# Side-chain swaps in a minibinder against a DUF1484 family protein

The binder covered a largely helical surface of a DUF1484 family protein from the Telluria group. This surface ran from leucines and histidines near the target's N-terminus, past several glutamines, to an acidic patch on another helix. The binder was a 73-residue miniprotein that met it with two helices.

Target sequence, possibly one domain of the protein: MLPTLEIHHRFQLLTQAVGQAAQACSGERLLPAELRNSVQRLDQHADKLGEMLATADSAQLERLLAAMRVLVERARQVCINVPQISAHTRSAVQAVQSQLQELQTDLSTRA

Starting binder: SDDDDDEIDEELRRLARIAQGYYDIAERKLRAYRARLREEGPDPETEAIILALYRLMFKLFAQMRALRRRLDA

Predicted complex (target, then binder):
């Protein structure tokens, strides 16, 4: 049960970071569409992660996390290529990447 | 309208505060549980409480996502 609790804890941190990124994007009116869309899709995937973690389907969870890695990398690249994006939004995207990395590290060490 | 958007923003902030409260409680319980687990062993009741808090937070985040979609529409 404790490893399950630690993974749920990491999931909550990731979900929180994604929500903060989505909030930042909503507050920025001149945001590139690719960044907005990537973060919206991240938000949708975070919605599904809780359900899959509850079912303990590790293969499905890994597939969803892989999809989230792609979306986070796209969002990061837009932030690099478009310097006009606010520091707040840029930091929120970086936090998603950091939390996703921490979750995957924890999953790898507990496998 | 602008008034509806302000109401959605206020509700988003309210839900965020509630979720932060659940997170803070769950974090304190998990930290305390980690500290005593080695000496006292597993406690299924404590584990169930922490999991219930995480499930409540997940539902709040889903509500917040739905509200954000209305704001962006």
């Amino acid at each position: 049960m404790l490893p399950t609790l630690e993974i749920h804890h990491r999931f909550q941190l990731l979900t929180q970071a994604v929500g903060q990124a989505a909030q930042a994007c909503s507050g920025e009116r001149l945001l590139p569409a690719e960044l907005r869309n990537s973060v919206q899709r991240l938000d949708q995937h975070a919605d599904k992660l809780g359900e899959m973690l509850a079912t303990a389907d590790s293969a499905q969870l890994e597939r969803l996390l892989a999809a989230m890695r792609v979306l986070v990398e796209r969002a990061r690249q837009v932030c690099i290529n478009v310097p006009q994006i606010s520091a707040h939004t840029r930091s929120a995207v970086q936090a998603v990447q950091s939390q996703l990395q921490e979750l995957q590290t924890d999953l790898s060490t507990r496998a | 309208s602008d008034d509806d958007d302000d109401e959605i923003d206020e509700e988003l902030r309210r839900l965020a505060r509630i979720a932060q409260g659940y997170y803070d409680i769950a974090e304190r319980k998990l930290r305390a549980y980690r500290a005593r687990l080695r000496e006292e062993g597993p406690d299924p009741e404590t584990e169930a409480i922490i999991l219930a808090l995480y499930r409540l937070m997940f539902k709040l985040f889903a509500q917040m996502r739905a509200l954000r979609r209305r704001l962006d529409a």

Nothing was measured at the bench: all structures and outcomes were computed predictions. Each step altered the best design so far, called the incumbent, and was compared with it.

## 1. E27->Q

The swap E27->Q scored below the incumbent and was dropped. In the binder's first helix, E27 had hydrogen-bonded to the target's H9. Glutamine has a similar shape without the charge, so the histidine may have favored a carboxylate partner, but the variant had no reliable pose in which to check this.

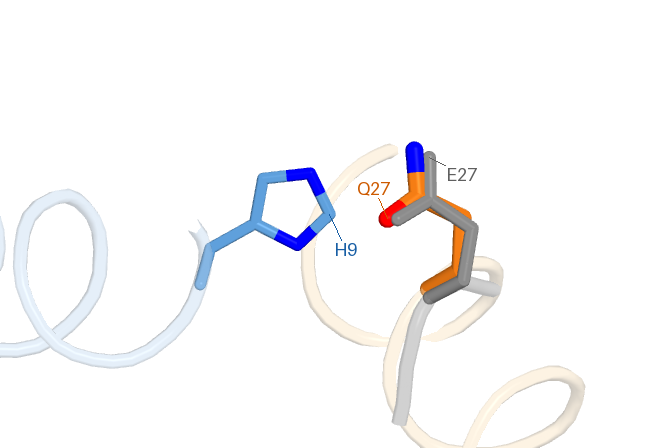
Binder swap E27->Q near target H9, with the old side chain gray, the new one orange and target residues blue. Here and below, any dashes link polar atoms that lie close in one sampled model; some don't hold up in repeat predictions, and the text doesn't count them.

## 2. L51->A and F61->R

Together, L51->A and F61->R scored far below the incumbent. On the second helix, L51 had rested against target L5 and H8, and F61 against target T15 and Q16. The variant could not be placed with confidence. Shrinking one hydrophobic side chain and charging the other probably undermined packing, though their shares could not be separated.

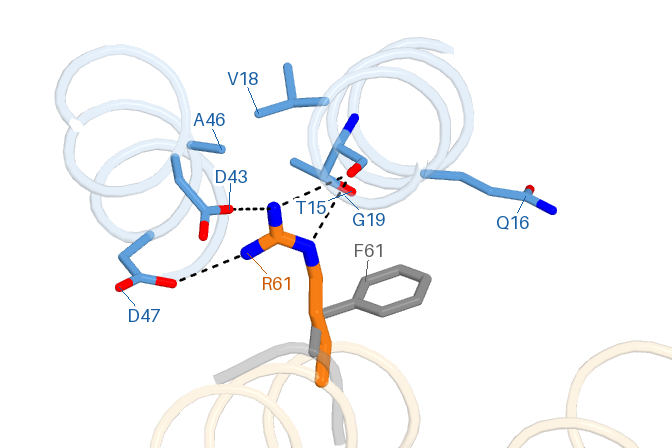
Binder swap F61->R among target T15, Q16, V18, G19, D43, A46 and D47.

## 3. R34->Y and R55->Q

Combining R34->Y with R55->Q put the design below the incumbent. R34, in the first helix, had formed a salt bridge with target E6, whereas R55, in the second, only grazed target A54. Tyrosine cannot supply that positive charge, a plausible cause, but the swaps came together and the resulting pose was uncertain.

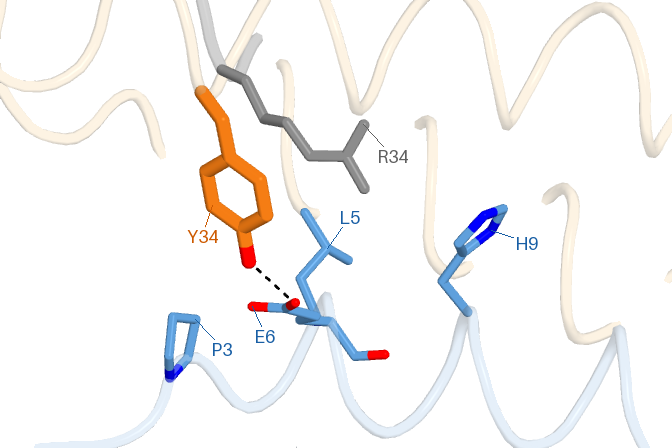
Binder swap R34->Y beside target P3, L5, E6 and H9.

## 4. R34->E and E47->K

The charge reversals R34->E and E47->K also scored below the incumbent, and no dependable pose emerged. The first put an acid where arginine had paired with target E6, which could be repulsive. The second replaced a glutamate that lay against target M1 and L5. Either might have contributed, and the starting design stayed in place.

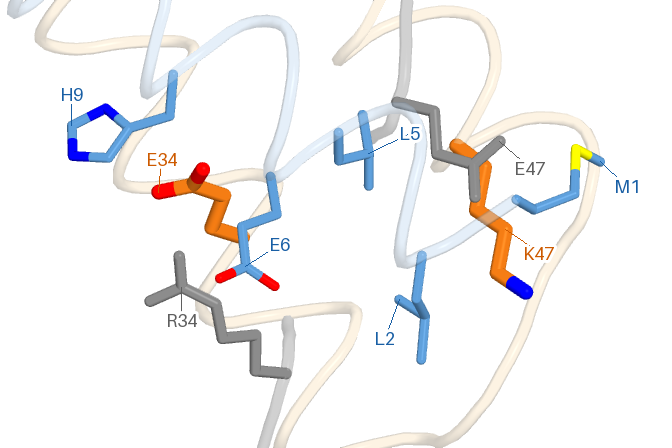
Binder swaps E47->K and R34->E with target M1, L2, L5, E6 and H9.

## 5. D72->E

With D72->E, the design scored about level with the incumbent and was not retained. Near the end of the second helix, the longer acid kept the hydrogen bond to target S26 and also reached target Q40, bonding to it and packing against it. Binder Y54 meanwhile lost its hydrogen bond to target H9, perhaps offsetting the gain.

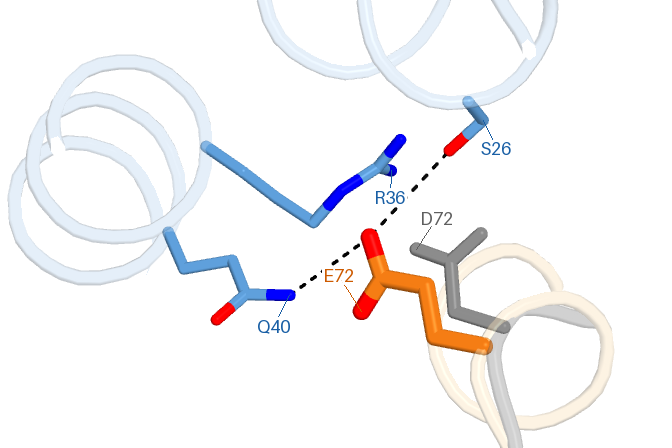
Binder swap D72->E near target S26, R36 and Q40.

## 6. A19->H

A19->H scored above the incumbent and replaced it. The alanine, in the first helix, had made no lasting contact with the target, but the histidine packed against target Q16. The larger ring probably covered surface that a methyl group could not reach. The gain came even though binder Y54 lost its hydrogen bond to target H9.

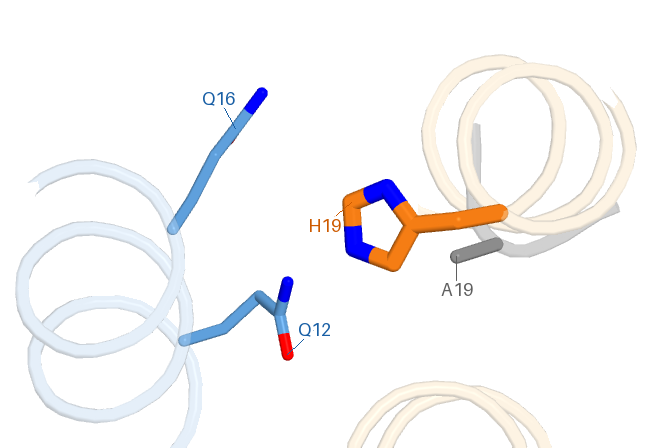
Binder swap A19->H beside target Q12 and Q16.

## 7. L12->R and A62->K

The pair L12->R and A62->K scored above the incumbent, and both were carried forward. In the first helix, R12 hydrogen-bonded to target Q23, which leucine had only brushed. In the second, K62 lay against target D47, bringing positive charge to the acidic patch where alanine had made no steady contact. Elsewhere, binder D72 bonded to target S26, and binder F61 left target Q16. Neither swap could be credited alone.

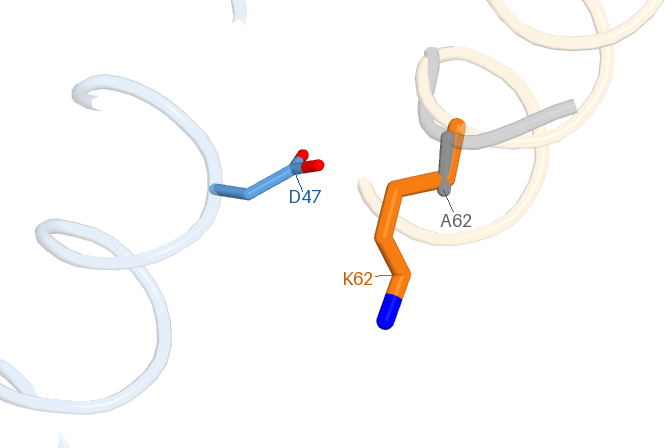
Binder swap A62->K next to target D47.

## 8. R65->V

Swapping R65->V lifted the design above the incumbent, and the valine was kept. The second-helix arginine had packed against target D43 and D47 and formed a salt bridge with D47; valine touched only D43. Binder Y54 gained packing on target L5 but lost a backbone hydrogen bond to target Q12, while binder D72 switched from target S26 to Q40. These contacts did not clearly explain the gain, though the salt bridge appeared dispensable.

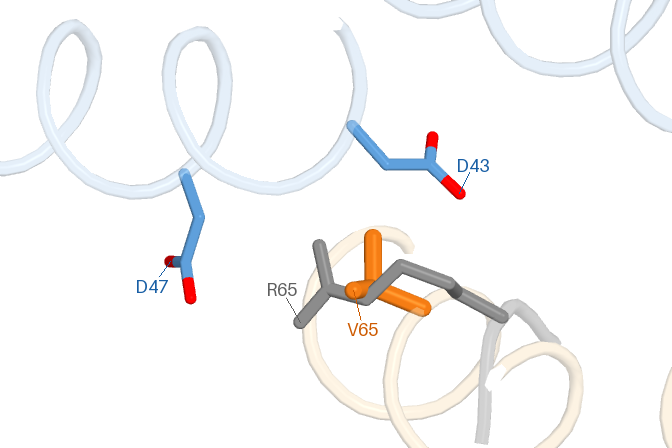
Binder swap R65->V facing target D43 and D47.

## 9. M57->L

M57->L scored far below the incumbent. The methionine, midway along the second helix, had packed against target Q12, and the leucine variant gave no trustworthy pose. Both residues are hydrophobic, so shape was the likelier issue: a flexible, unbranched chain may fit where a branched one cannot.

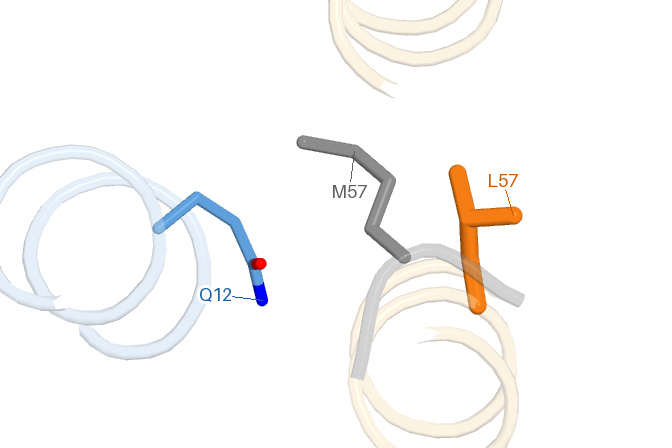
Binder swap M57->L near target Q12, with the variant laid onto the earlier design's pose.

## 10. F61->Q

After F61->Q, the design fell far below the incumbent. The phenyl ring had spanned two target helices, contacting T15, A46 and D47, whereas glutamine reached only T15. Binder H19 gained a hydrogen bond to target Q12, and binder R12 lost its bond to target Q23. The site seemed to need a broad nonpolar face, consistent with the result for the arginine-containing pair in step 2.

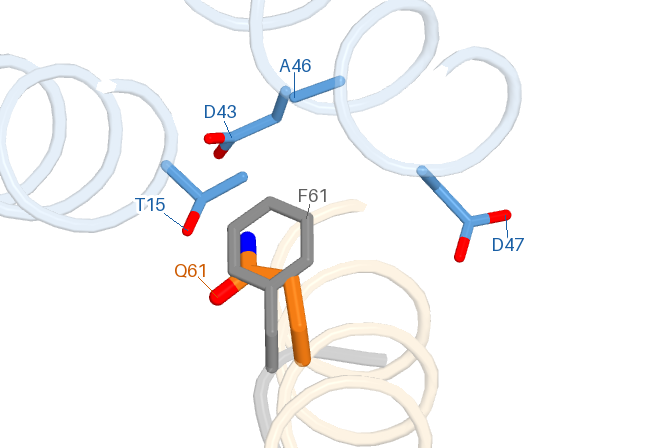
Binder swap F61->Q among target T15, D43, A46 and D47.

## 11. R12->I and D72->E

Made together, R12->I and D72->E scored above the incumbent and were adopted. I12 gave up the hydrogen bond to target Q23 and scarcely touched it. E72 kept the bond to target Q40 and added packing there. Around target H9, binder Y23 and Y54 gained hydrogen bonds and binder E27 gained packing, which may have accounted for the improvement. D72->E alone had made little difference in step 5, but in another background, so the credit remained unassigned.

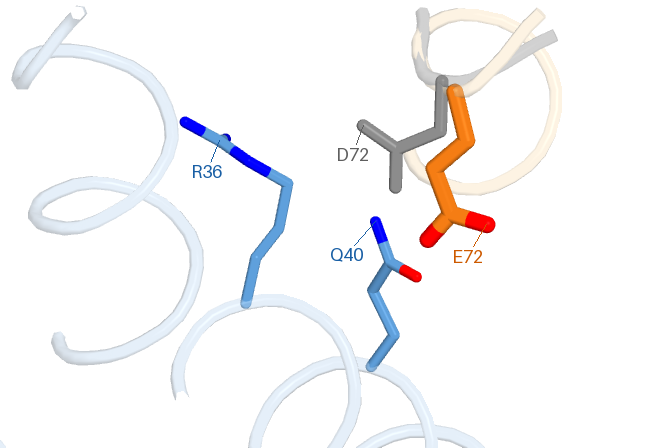
Binder swap D72->E beside target R36 and Q40.

## 12. F61->Q

Repeated on the new incumbent, F61->Q again scored far below it. Glutamine held on to target T15 but not A46 or D47. Binder Y23 and Y54 lost their hydrogen bonds to target H9, and binder F58 lost contact with target D47. A bond from binder H19 to target Q12 reappeared without compensating. The ring therefore seemed to help seat the wider interface.

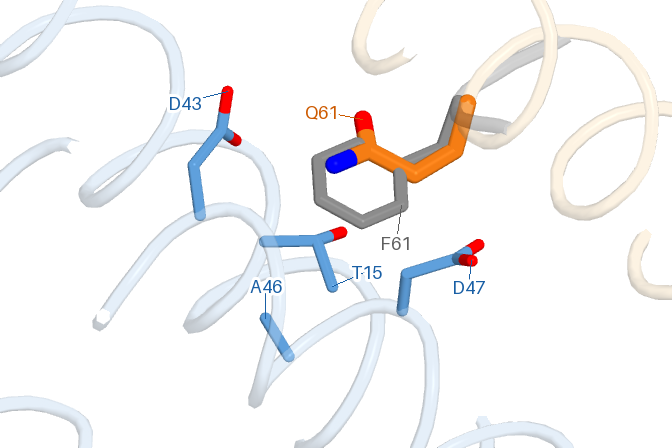
Binder swap F61->Q with target T15, D43, A46 and D47.

## 13. E39->A and V65->R

E39->A with V65->R scored roughly even with the incumbent, which stayed. Position 39, in the first helix, had no steady target contact as either residue. The restored R65 packed against target D43, Q44 and D47 and remade the salt bridge with D47, yet the pair brought no net benefit.

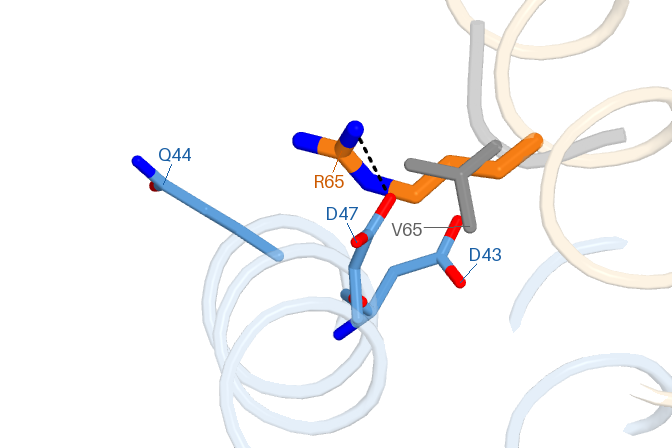
Binder swap V65->R facing target D43, Q44 and D47.

## 14. Y54->I and V65->R

The design carrying Y54->I and V65->R scored far below the incumbent and lacked a credible pose. Y54, in the second helix, had packed against target L5, H8, H9 and Q12 and hydrogen-bonded to H9. Isoleucine offers neither the flat ring nor the hydroxyl. V65 had touched only target D43, and arginine there had been tolerated in step 13, so the missing tyrosine was the likelier cause.

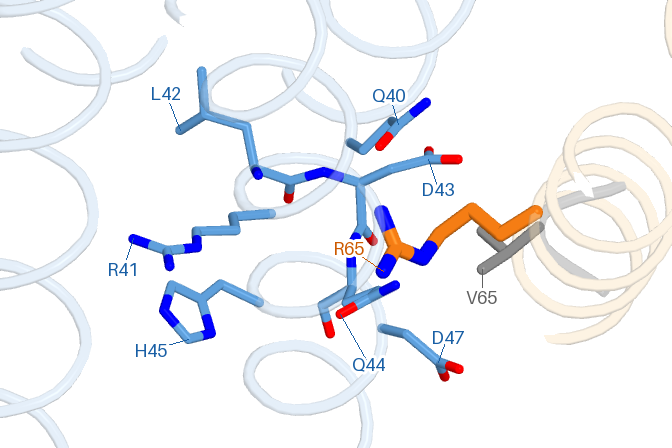
Binder swap V65->R near target Q40, R41, L42, D43, Q44, H45 and D47, with the variant laid onto the earlier design's pose.

## 15. F58->L and V65->R

Pairing F58->L with V65->R left the design below the incumbent. On the second helix, F58 had covered target F11, D47, G50 and E51, while leucine retained only F11 and G50. R65 again formed its salt bridge with target D47, and binder K62 gained packing on that residue. The smaller footprint at position 58 probably caused the decline, since glycine leaves room for a wide ring.

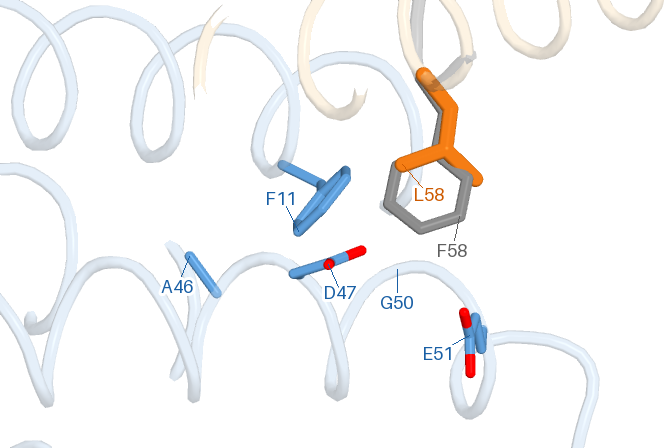
Binder swap F58->L among target F11, A46, D47, G50 and E51.

## 16. D4->E

D4->E scored on a par with the incumbent and was not kept. Neither acid, at the start of the binder's first helix, made steady contact with the target. Little change would be expected from lengthening a side chain outside the interface while preserving its charge.

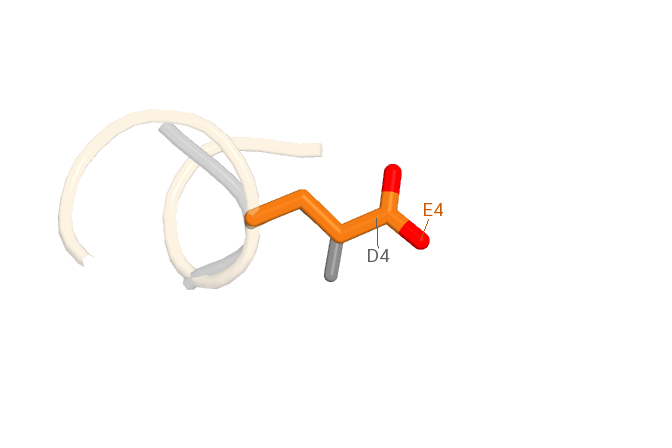
Binder swap D4->E, with no target residue close enough to be drawn.

## 17. V65->R

On its own, V65->R scored about the same as the incumbent, so valine remained. Arginine extended the contact from target D43 to Q44 and D47, salt bridge included. The cost of immobilizing and desolvating a long charged chain may have cancelled that benefit. Valine's advantage in step 8 thus seemed to depend on the background, and the declines in steps 14 and 15 pointed more firmly to binder positions 54 and 58.

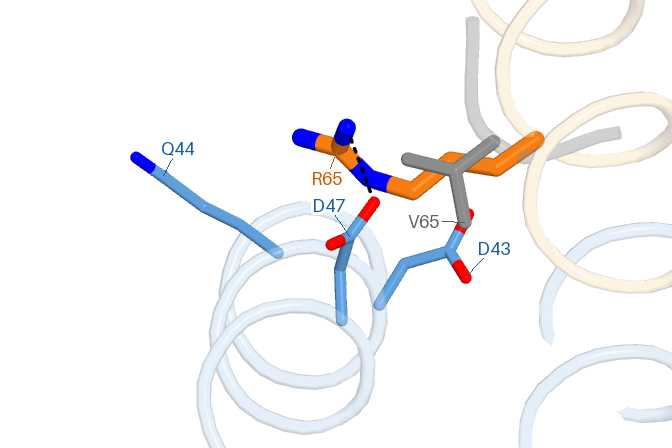
Binder swap V65->R beside target D43, Q44 and D47.

## 18. L51->I

The swap L51->I landed far below the incumbent. Leucine had packed against target L5 and H8, but its isomer made only glancing contact with L5. Binder H19 came away from target Q16, and binder Y23 lost both packing and hydrogen bonding to target H9, although binder E27 gained a bond there. Branching nearer the backbone probably denied isoleucine the necessary reach, which alanine in step 2 would also have lacked.

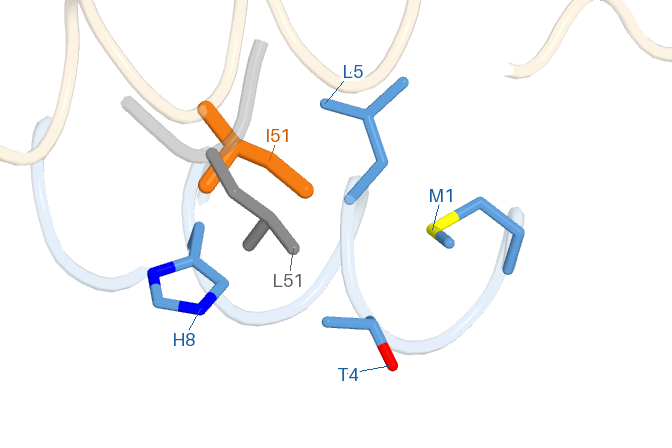
Binder swap L51->I near target M1, T4, L5 and H8.

## 19. R55->L

R55->L scored close to the incumbent and did not displace it. Neither side chain at this second-helix position held a steady target contact, although binder Y23 lost its hydrogen bond to target H9. This tolerance suggested that the decline in step 3 owed more to losing binder R34.

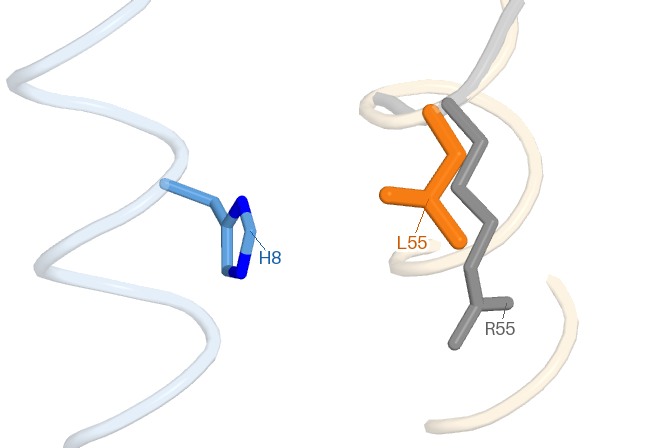
Binder swap R55->L near target H8.

## The final design and what the target wants

The best design came from step 11. It differed from the start by L12->I, A19->H, A62->K, R65->V and D72->E, scored far above it, and had a confidently predicted interface.

Final binder: SDDDDDEIDEEIRRLARIHQGYYDIAERKLRAYRARLREEGPDPETEAIILALYRLMFKLFKQMVALRRRLEA

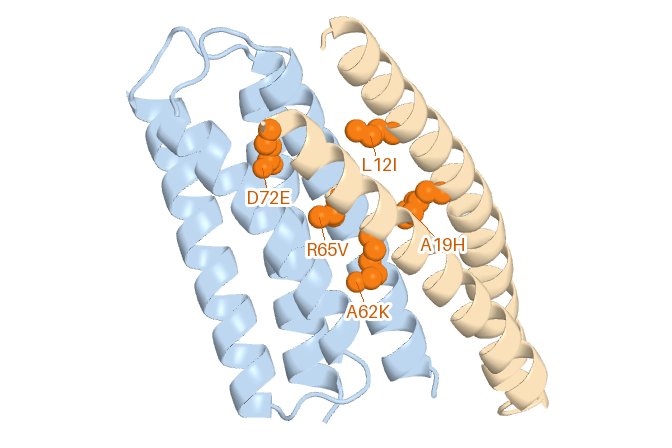
The whole final complex, with the target pale blue, the binder pale orange and side chains that differ from the start as orange spheres.

The predictions favored a closely fitted hydrophobic and aromatic stripe along the binder's second helix. It comprised L51 against target L5 and H8, Y54 beside target H9, M57 against target Q12, F58 over target F11 and G50, and F61 between target T15 and A46. On the first helix, the favored design placed H19 against target Q16, and Y23 and E27 around target H9.

At the margins, the predictions favored keeping binder R34 opposite target E6, though that position was never changed alone. The final model also paired binder K62 with target D47 and E51, R68 with target D43, and E72 with target Q40. Binder position 65 accepted valine or arginine, and positions 4, 39 and 55 tolerated the swaps tried.

The changes to avoid, by these predictions, were shrinking the aromatic residues, making F61 polar, neutralizing E27, and treating similar hydrophobic side chains as interchangeable at binder positions 51 and 57.